# Antibody substitutions against a bacterial Hsp90 ATPase activator homologue

The target is a bacterial Activator of Hsp90 ATPase homologue 1/2-like C-terminal domain-containing protein.

Target sequence: MNDLSVVVSRTFSAPRTKVFEAWLDPQVLALFMQPCEGGPPATVTNNPVEGGDFEIIMRADDREIPHRGVYREINRHSRLAFTWESPFSLPDSVVTLDFKDVEGGTELTLTHVKFPSEESRDGHEGGWKGILAALMPVLAESKAA

Starting antibody Fv, numbered sequentially along each chain: VH: QVQLVQSGAEVKKPGASVKVSCKASGYTFTDYDMHWVRQAPGQGLEWIGKISPESGLTHFNQKFEDRATLTVDRSTSTVYMELSSLRSEDTAVYYCAKGNWFRLAYWGQGTTVTVSS VL: DIQMTQSPSSLSASVGDRVTITCRTSGNKDIPIAWYQQKPGKAPKLLIYNDKRLADAVPSRFSGSGSGTDYTLTISSLQPEDFATYYCQHNYRTPSTFGGGTKVEIK

Here is the predicted structure of the unmutated complex.
Amino acid sequence: MNDLSVVVSRTFSAPRTKVFEAWLDPQVLALFMQPCEGGPPATVTNNPVEGGDFEIIMRADDREIPHRGVYREINRHSRLAFTWESPFSLPDSVVTLDFKDVEGGTELTLTHVKFPSEESRDGHEGGWKGILAALMPVLAESKAA
Amino acid sequence: QVQLVQSGAEVKKPGASVKVSCKASGYTFTDYDMHWVRQAPGQGLEWIGKISPESGLTHFNQKFEDRATLTVDRSTSTVYMELSSLRSEDTAVYYCAKGNWFRLAYWGQGTTVTVSS
Amino acid sequence: DIQMTQSPSSLSASVGDRVTITCRTSGNKDIPIAWYQQKPGKAPKLLIYNDKRLADAVPSRFSGSGSGTDYTLTISSLQPEDFATYYCQHNYRTPSTFGGGTKVEIK
Repeated sequence: MNDLSVVVSRTFSAPRTKVFEAWLDPQVLALFMQPCEGGPPATVTNNPVEGGDFEIIMRADDREIPHRGVYREINRHSRLAFTWESPFSLPDSVVTLDFKDVEGGTELTLTHVKFPSEESRDGHEGGWKGILAALMPVLAESKAA
Repeated sequence: QVQLVQSGAEVKKPGASVKVSCKASGYTFTDYDMHWVRQAPGQGLEWIGKISPESGLTHFNQKFEDRATLTVDRSTSTVYMELSSLRSEDTAVYYCAKGNWFRLAYWGQGTTVTVSS
Repeated sequence: DIQMTQSPSSLSASVGDRVTITCRTSGNKDIPIAWYQQKPGKAPKLLIYNDKRLADAVPSRFSGSGSGTDYTLTISSLQPEDFATYYCQHNYRTPSTFGGGTKVEIK
């Protein structure tokens, strides 16, 4: 209960560099940072350095949902960590992305910790699964390095 | 306790319209979409559409888009589903269901609509 | 649109059997899936959401899993009260869709 967390893993048919850089490029982030497909792209503003800020305004049907955070760790191509604040999460909740080479691509593991309730944790779990599903076709078509 | 209570069974002739109500209680009505799902006799579940009670914004399965209307009355926490130009194929049980992120957590008891000449 | 292909359409099993029902998506991989149980004359009841999380008051003999486009619902030891039809569903994008259903009959 007190240590509610999300762990979601995905394997992408793309090199670690491409998968990693998608999470720092505001134009690419805008394409996949939506928990449900079919809305307009997110609005993304970021300063992608350790200690830099970001804001991601997600669009889910009729709502704009602001998300803010600070990059805590940028270990290029292997690990990215940032805080994640929204109306549904604690301001000091932390998302950690780990990128591993695997046969045929990259395994991304997303860990999100510190939730105020099981409902918040369950919603974010579904949301992160949806976001990672949306990243799949973006990487198939993206020219990002 | 989340409860969704639907209006009673309807018998209609082809070409008529039907309006089914769904009264919600036990949660903040405007925070969650209300979904509508139907089930023809002996058939599976078919999603009709959803409405945001806060904004009134609707989305429909394309199959129903030109015949279905969803509305809300925030003062009574009630959603209405109207289906026009009824055909015998519209004979089904109609359910409302409270959306909860990526799941339909709570369902109404169902409203049987029979379309016969 | 994301189509949900569910199999088998029906099965018969004995009390105590392990039962597995599968659901396959036609579109995006690894989207969140829910499972519902429906008994005759009653509304569907949520069993599983986010692929593998049990809804409140659902017995632990039910479990879910999924990877890629393939998702399963497993009943580890079938009980007489598990006679029902089971549906998978996504609400990842509009329109939401359901699988065709699997009717589980107790021998």

All structures and binding outcomes here are computational predictions, and none has been measured.

## The heavy chain at target Asp61

The first variant combines heavy-chain D33H and H59K. Asp33 lies near the like charge of target Asp61, and His59 packs against that same residue. The pair is predicted to impair binding, so the starting design remains the incumbent. No reliable pose emerges to explain why removing an apparent repulsion and adding a positive charge does not help.

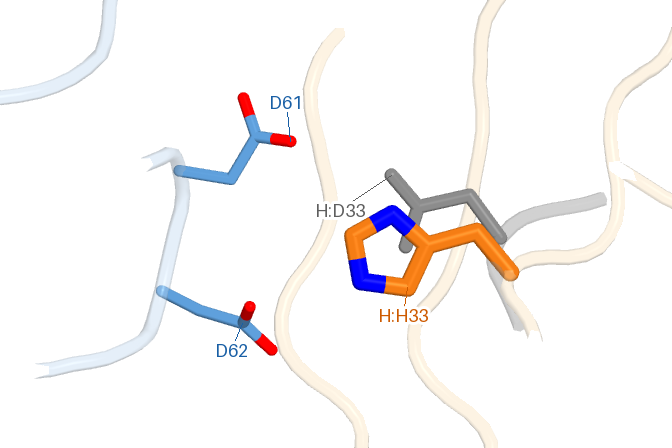
Heavy-chain D33H beside target Asp61 and Asp62, with the old side chain gray, the new one orange and target residues blue. Dashes in these pictures mark polar contacts in a single prediction; the discussion ignores those that don't recur across predictions.

## The light chain at the target helix

Light-chain N50R replaces hydrogen bonds to target Glu125 and the Asp122 backbone, while light-chain R93P replaces a salt bridge to target Glu37. Computed binding goes down sharply, and the complex cannot be modelled with confidence. Arginine may be too long for the asparagine's site, and proline cannot pair with a carboxylate.

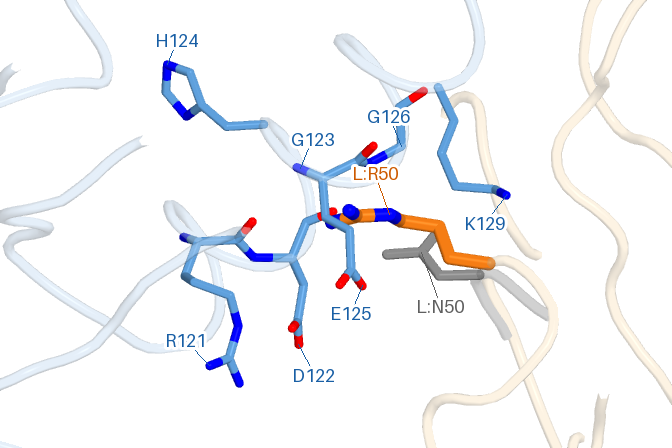
Light-chain N50R, overlaid on the incumbent's pose, near target Asp122, Glu125 and Lys129.

Next come light-chain K29L and D51W. Lys29 only grazes target Ala133, whereas Asp51 forms a salt bridge with target Lys129. This variant ranks far lower and has no dependable pose. Trading a charge partner for a bulky indole is the likelier cause, although neither substitution is tested alone.

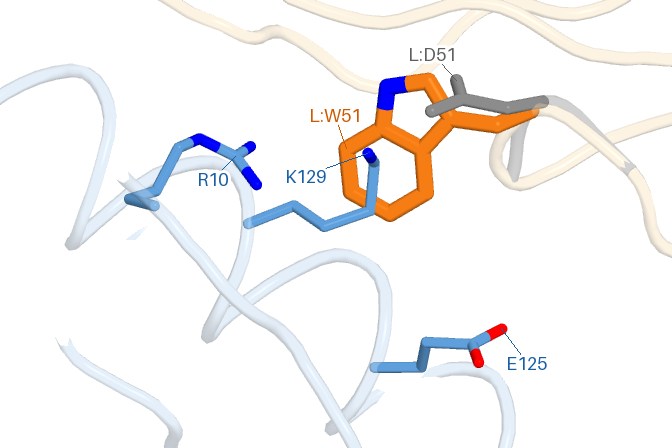
Light-chain D51W, overlaid on the incumbent's pose, near target Arg10, Glu125 and Lys129.

Light-chain N50Y and R53E both alter residues that engage target Asp122 and Glu125: Asn50 by hydrogen bonds, and Arg53 by salt bridges, despite the nearby positive charge of target Arg121. The combination is expected to hurt. Its placement is uncertain, but glutamate would face acidic neighbors, and tyrosine may crowd the helix.

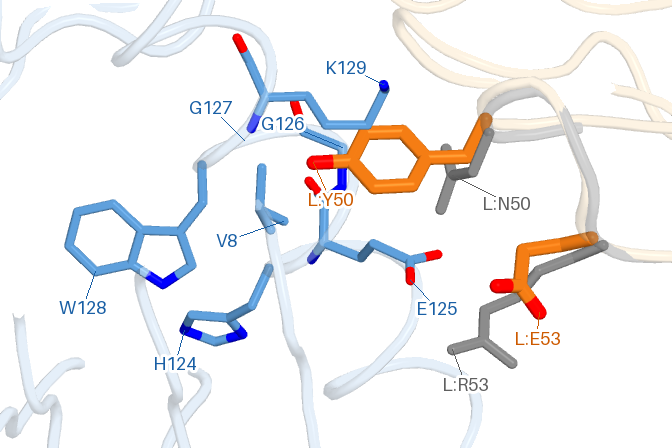
Light-chain N50Y and R53E, overlaid on the incumbent's pose, near target Glu125, Gly126 and Lys129.

## The CDR3 loops and their surroundings

Heavy-chain N100H and F102D change CDR-H3. Asn100 brushes target Glu119, and Phe102 rests on target Pro35, Cys36, Gly126 and Gly127. The variant ranks lower, with no trustworthy pose. Glycines leave a helix surface open for a flat ring, and a carboxylate would probably be poorly accommodated there.

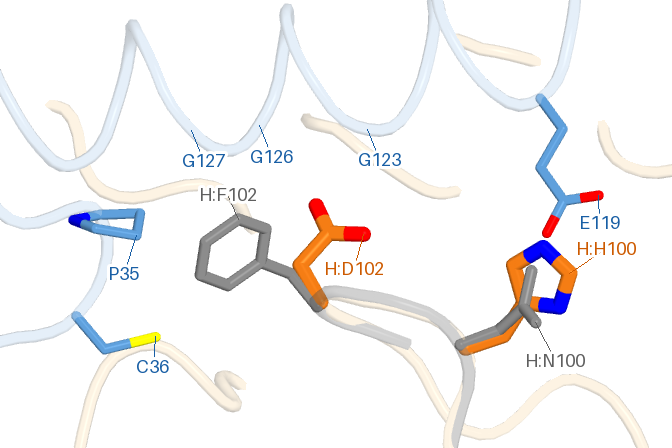
Heavy-chain F102D and N100H, overlaid on the incumbent's pose, near target Pro35, Glu119, Gly126 and Gly127.

Heavy-chain E54Y, at a residue with no steady contact, accompanies light-chain Y92F. Tyr92 packs on target Cys36, Glu37 and Gly130 and hydrogen-bonds to the backbones of the latter two. The pair is predicted to be deleterious, and its binding mode is unresolved. Phenylalanine keeps the ring but lacks the hydroxyl that presumably reaches Gly130.

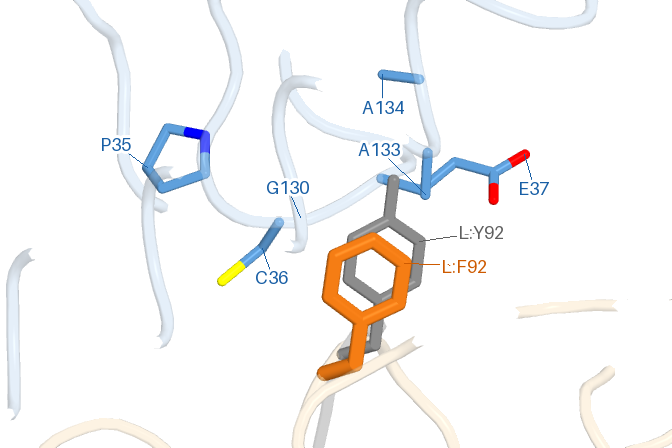
Light-chain Y92F near target Cys36, Glu37 and Gly130.

Heavy-chain G99Q changes a residue without steady target contact, and light-chain K29I changes the lysine that skims target Ala133. Computed binding goes up greatly, and this variant becomes the incumbent.

Gln99 makes no steady contact either, and Ile29 still only grazes Ala133. Nearby, however, light-chain Asp30 gains a salt bridge to target Lys129, and the backbone of light-chain Ile31 hydrogen-bonds to it. Heavy-chain Tyr32 loses its hydrogen bond to target Glu119, and some packing on target Cys36 and Arg121 disappears. The benefit may come indirectly from loop positioning, and it cannot be assigned to either substitution.

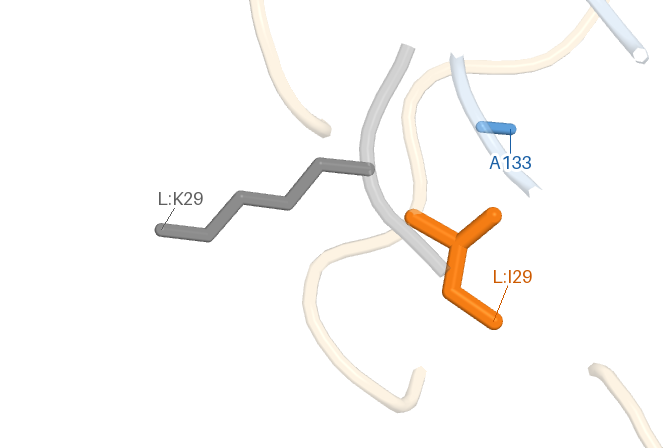
Light-chain K29I beside target Ala133.

## The helix face and the Asp61 loop

On this new background, light-chain P32I replaces a proline packed against target Gly126 and Lys129, and light-chain R53H replaces the arginine paired with target Asp122 and Glu125. The variant ranks much lower and yields no credible pose. Histidine is shorter and mostly uncharged, while isoleucine lacks the ring that may hold CDR-L1 in shape.

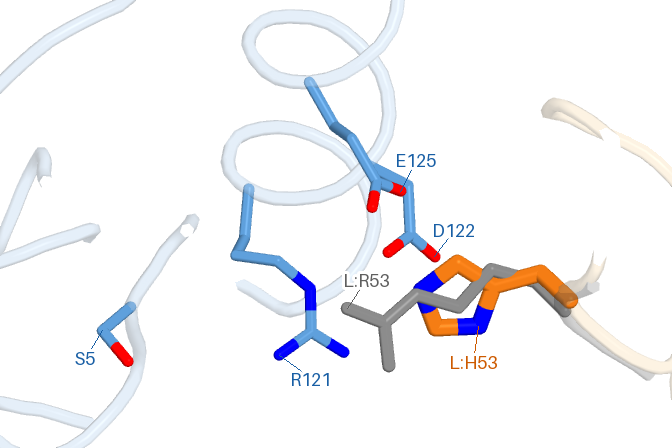
Light-chain R53H near target Arg121, Asp122 and Glu125.

Heavy-chain L57K alters a leucine lying against target Asp61, and light-chain P32L again removes the proline from target Gly126 and Lys129. Together they are predicted to impair binding severely. The pose is uncertain, but both variants lacking Pro32 fare badly, suggesting that its compact, rigid shape matters.

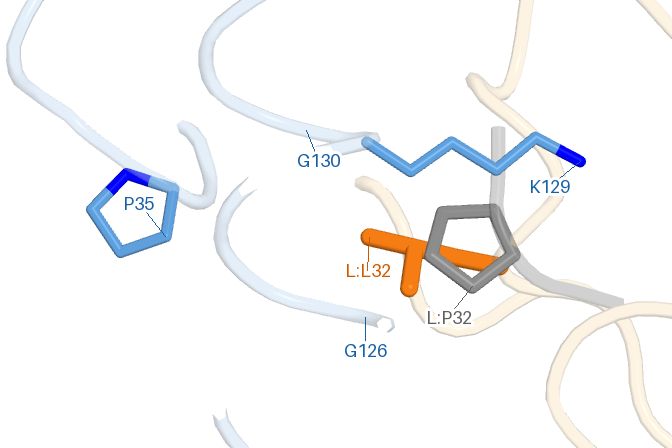
Light-chain P32L, overlaid on the incumbent's pose, near target Gly126, Lys129 and Gly130.

Heavy-chain Y32F and L57E follow. Tyr32 now has only marginal contact with target Glu119, and Leu57 packs on target Asp61. Computed binding falls steeply, with no settled pose. A glutamate beside target Asp61 and Asp62 would plausibly be repelled, though the missing tyrosine hydroxyl may also contribute.

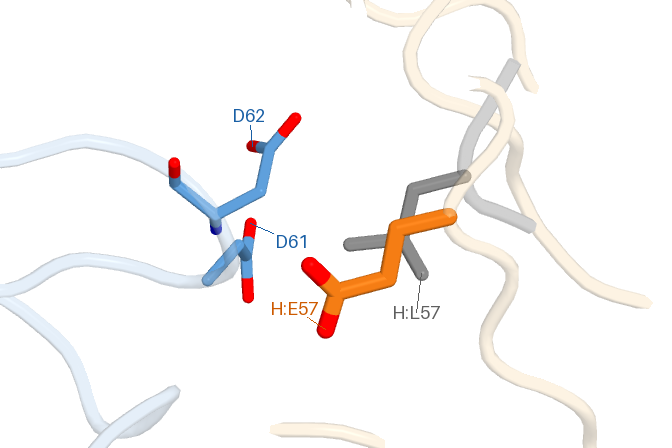
Heavy-chain L57E beside target Asp61 and Asp62.

Heavy-chain F102L changes the ring covering target Gly126 and Gly127, while light-chain I31L changes a residue whose backbone bonds to target Lys129. These conservative substitutions are expected to hurt considerably, and the model cannot place the antibody reliably. Hydrophobicity alone seems insufficient: leucine has neither phenylalanine's flat face nor isoleucine's branching next to the backbone.

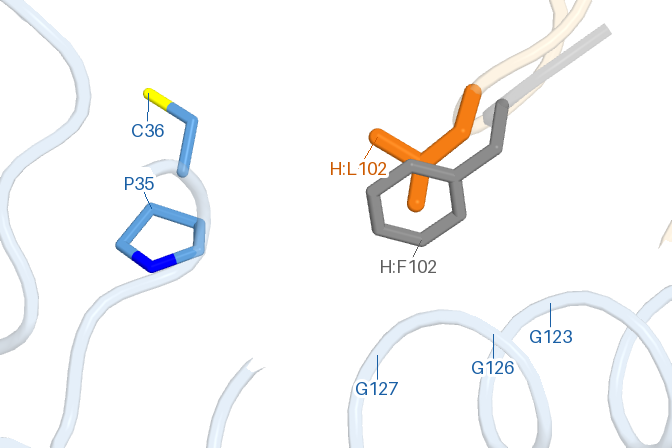
Heavy-chain F102L near target Pro35, Gly126 and Gly127.

Heavy-chain L57Y and W101R replace the leucine on target Asp61 and the tryptophan on target Phe88 and Gly123. The result ranks far below the incumbent and lacks a convincing pose. A flexible, charged arginine probably cannot reproduce the indole's broad packing, although the tyrosine's effect is not separated.

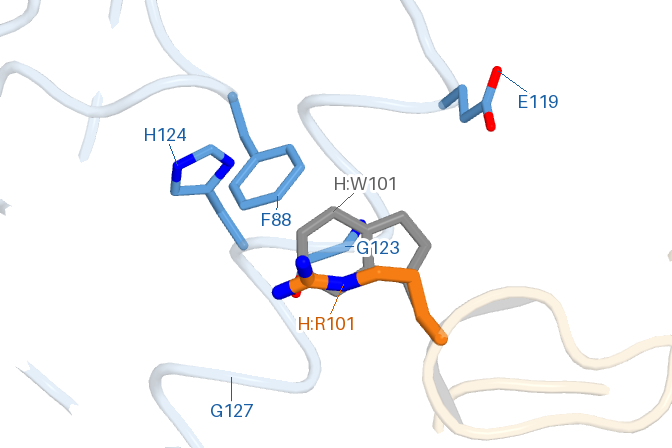
Heavy-chain W101R near target Phe88, Glu119 and Gly123.

Heavy-chain L57K returns, now with heavy-chain R103Q. Leu57 contacts target Asp61, while Arg103 just reaches target Asp122. The pair is predicted to be beneficial, and both substitutions join the incumbent.

Lys57 packs on Asp61 without a salt bridge, and Gln103 has no steady contact. Heavy-chain Trp101 gains packing on target Glu119 and a hydrogen bond to its backbone, and light-chain Asp51 now also packs on target Lys129. Lysine may suit the acidic loop, or glutamine may let CDR-H3 settle differently. The result also points to P32L as the likelier problem in the earlier L57K variant.

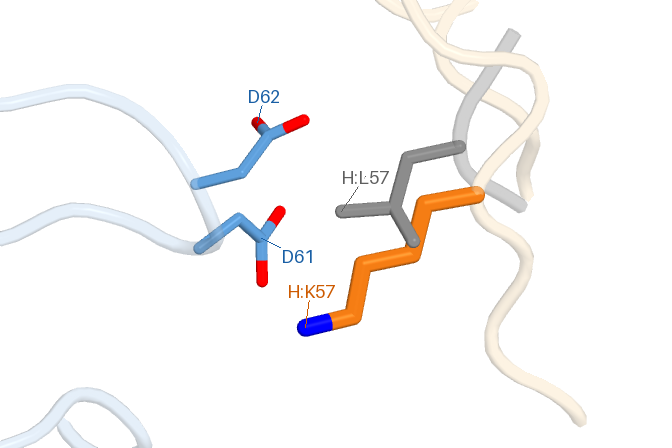
Heavy-chain L57K beside target Asp61 and Asp62.

## The light chain around target Lys129

Light-chain I31F changes the residue whose backbone bonds to target Lys129, and light-chain T94L changes one with no steady contact. Computed binding drops substantially. Phe31 only brushes target Lys129 and Ala133, without the hydrogen bond, and Leu94 finds no steady partner. Light-chain Arg53 gains a salt bridge to target Asp122, evidently too little to compensate. Considered alongside I31L, this suggests that isoleucine's shape helps position the backbone.

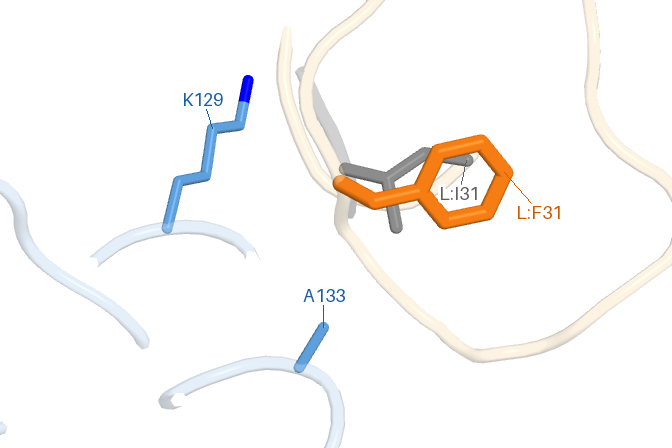
Light-chain I31F near target Lys129 and Ala133.

Light-chain N50D and Y92R introduce charges at well-connected positions. Asn50 hydrogen-bonds to target Asp122 and Glu125, and Tyr92 spans target Pro35, Cys36, Glu37 and Gly130. The variant ranks much lower, and no clear binding mode is found. Aspartate would exchange a hydrogen-bond donor for a negative charge among acids, while arginine would give up the aromatic packing.

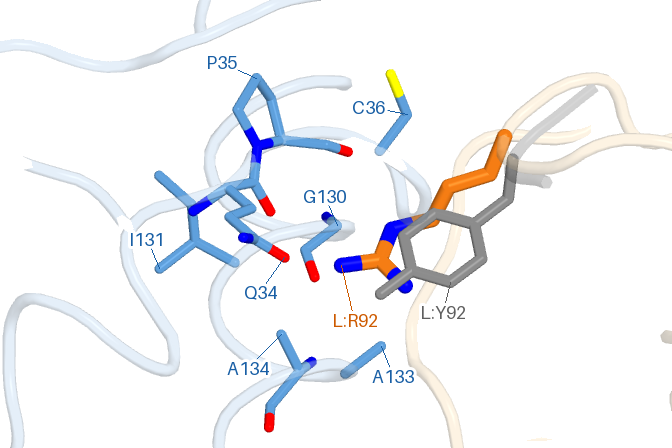
Light-chain Y92R, overlaid on the incumbent's pose, near target Pro35, Cys36 and Gly130.

Light-chain K52D, at a lysine that grazes target Glu125, is paired with light-chain T94L, at the threonine lacking steady contact. They are predicted to be strongly deleterious, so the incumbent stands.

Neither new side chain holds a target contact. Light-chain Asn50 and Arg53 gain interactions along the helix, but several others vanish: heavy-chain His59's hydrogen bond to target Asp61, heavy-chain Trp101's packing on target Glu119, and light-chain Asp30's salt bridge to target Lys129. Added negative charge near Glu125 may shift the antibody. T94L is also suspect, since both variants carrying it rank far lower.

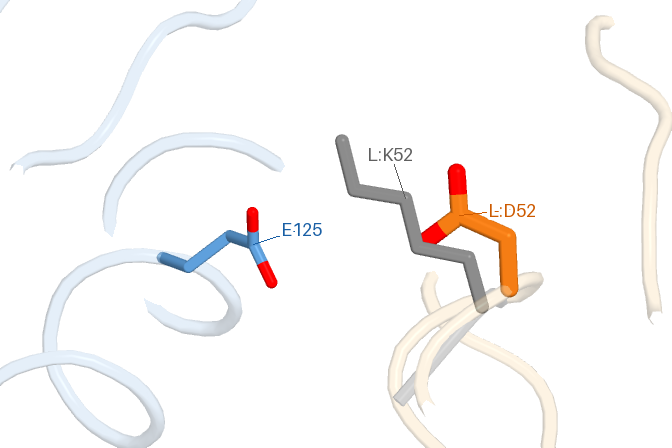
Light-chain K52D beside target Glu125.

## The whole interface

The best design carries heavy-chain L57K, G99Q and R103Q with light-chain K29I. It ranks far higher than the start, and its interface is predicted with confidence.

Final sequence: VH: QVQLVQSGAEVKKPGASVKVSCKASGYTFTDYDMHWVRQAPGQGLEWIGKISPESGKTHFNQKFEDRATLTVDRSTSTVYMELSSLRSEDTAVYYCAKQNWFQLAYWGQGTTVTVSS VL: DIQMTQSPSSLSASVGDRVTITCRTSGNIDIPIAWYQQKPGKAPKLLIYNDKRLADAVPSRFSGSGSGTDYTLTISSLQPEDFATYYCQHNYRTPSTFGGGTKVEIK

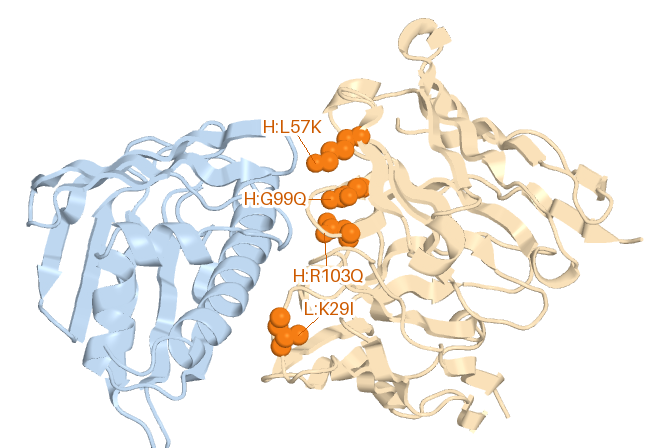
The final complex, with the target pale blue, the antibody pale orange and the side chains that differ from the start as orange spheres.

Because every variant changes a pair of residues, preferences at single positions remain inferences. The predictions favor aromatic side chains over the target's glycine-rich helix and its surroundings: heavy-chain Trp101 on Phe88 and Gly123, heavy-chain Phe102 on Pro35, Gly126 and Gly127, and light-chain Tyr92, hydroxyl included, between Pro35–Glu37 and Gly130.

They also favor matched polar partners. Target Lys129 takes light-chain Asp30 and Asp51, with Ile31 and Pro32 apparently shaping the loop beside it. Target Asp122 and Glu125 suit the hydrogen-bond donors and positive charge of light-chain Tyr49, Asn50 and Arg53, and target Glu37 pairs with light-chain Arg93. The target's Asp61–Asp62 loop accommodates heavy-chain Ser55, Lys57 and His59.

The predictions argue against adding acids near the target's acidic patches, replacing the central aromatics, or changing the shapes at light-chain positions 31 and 32, even conservatively. The computed gains come from changing residues with little or no specific contact while keeping the central ones intact.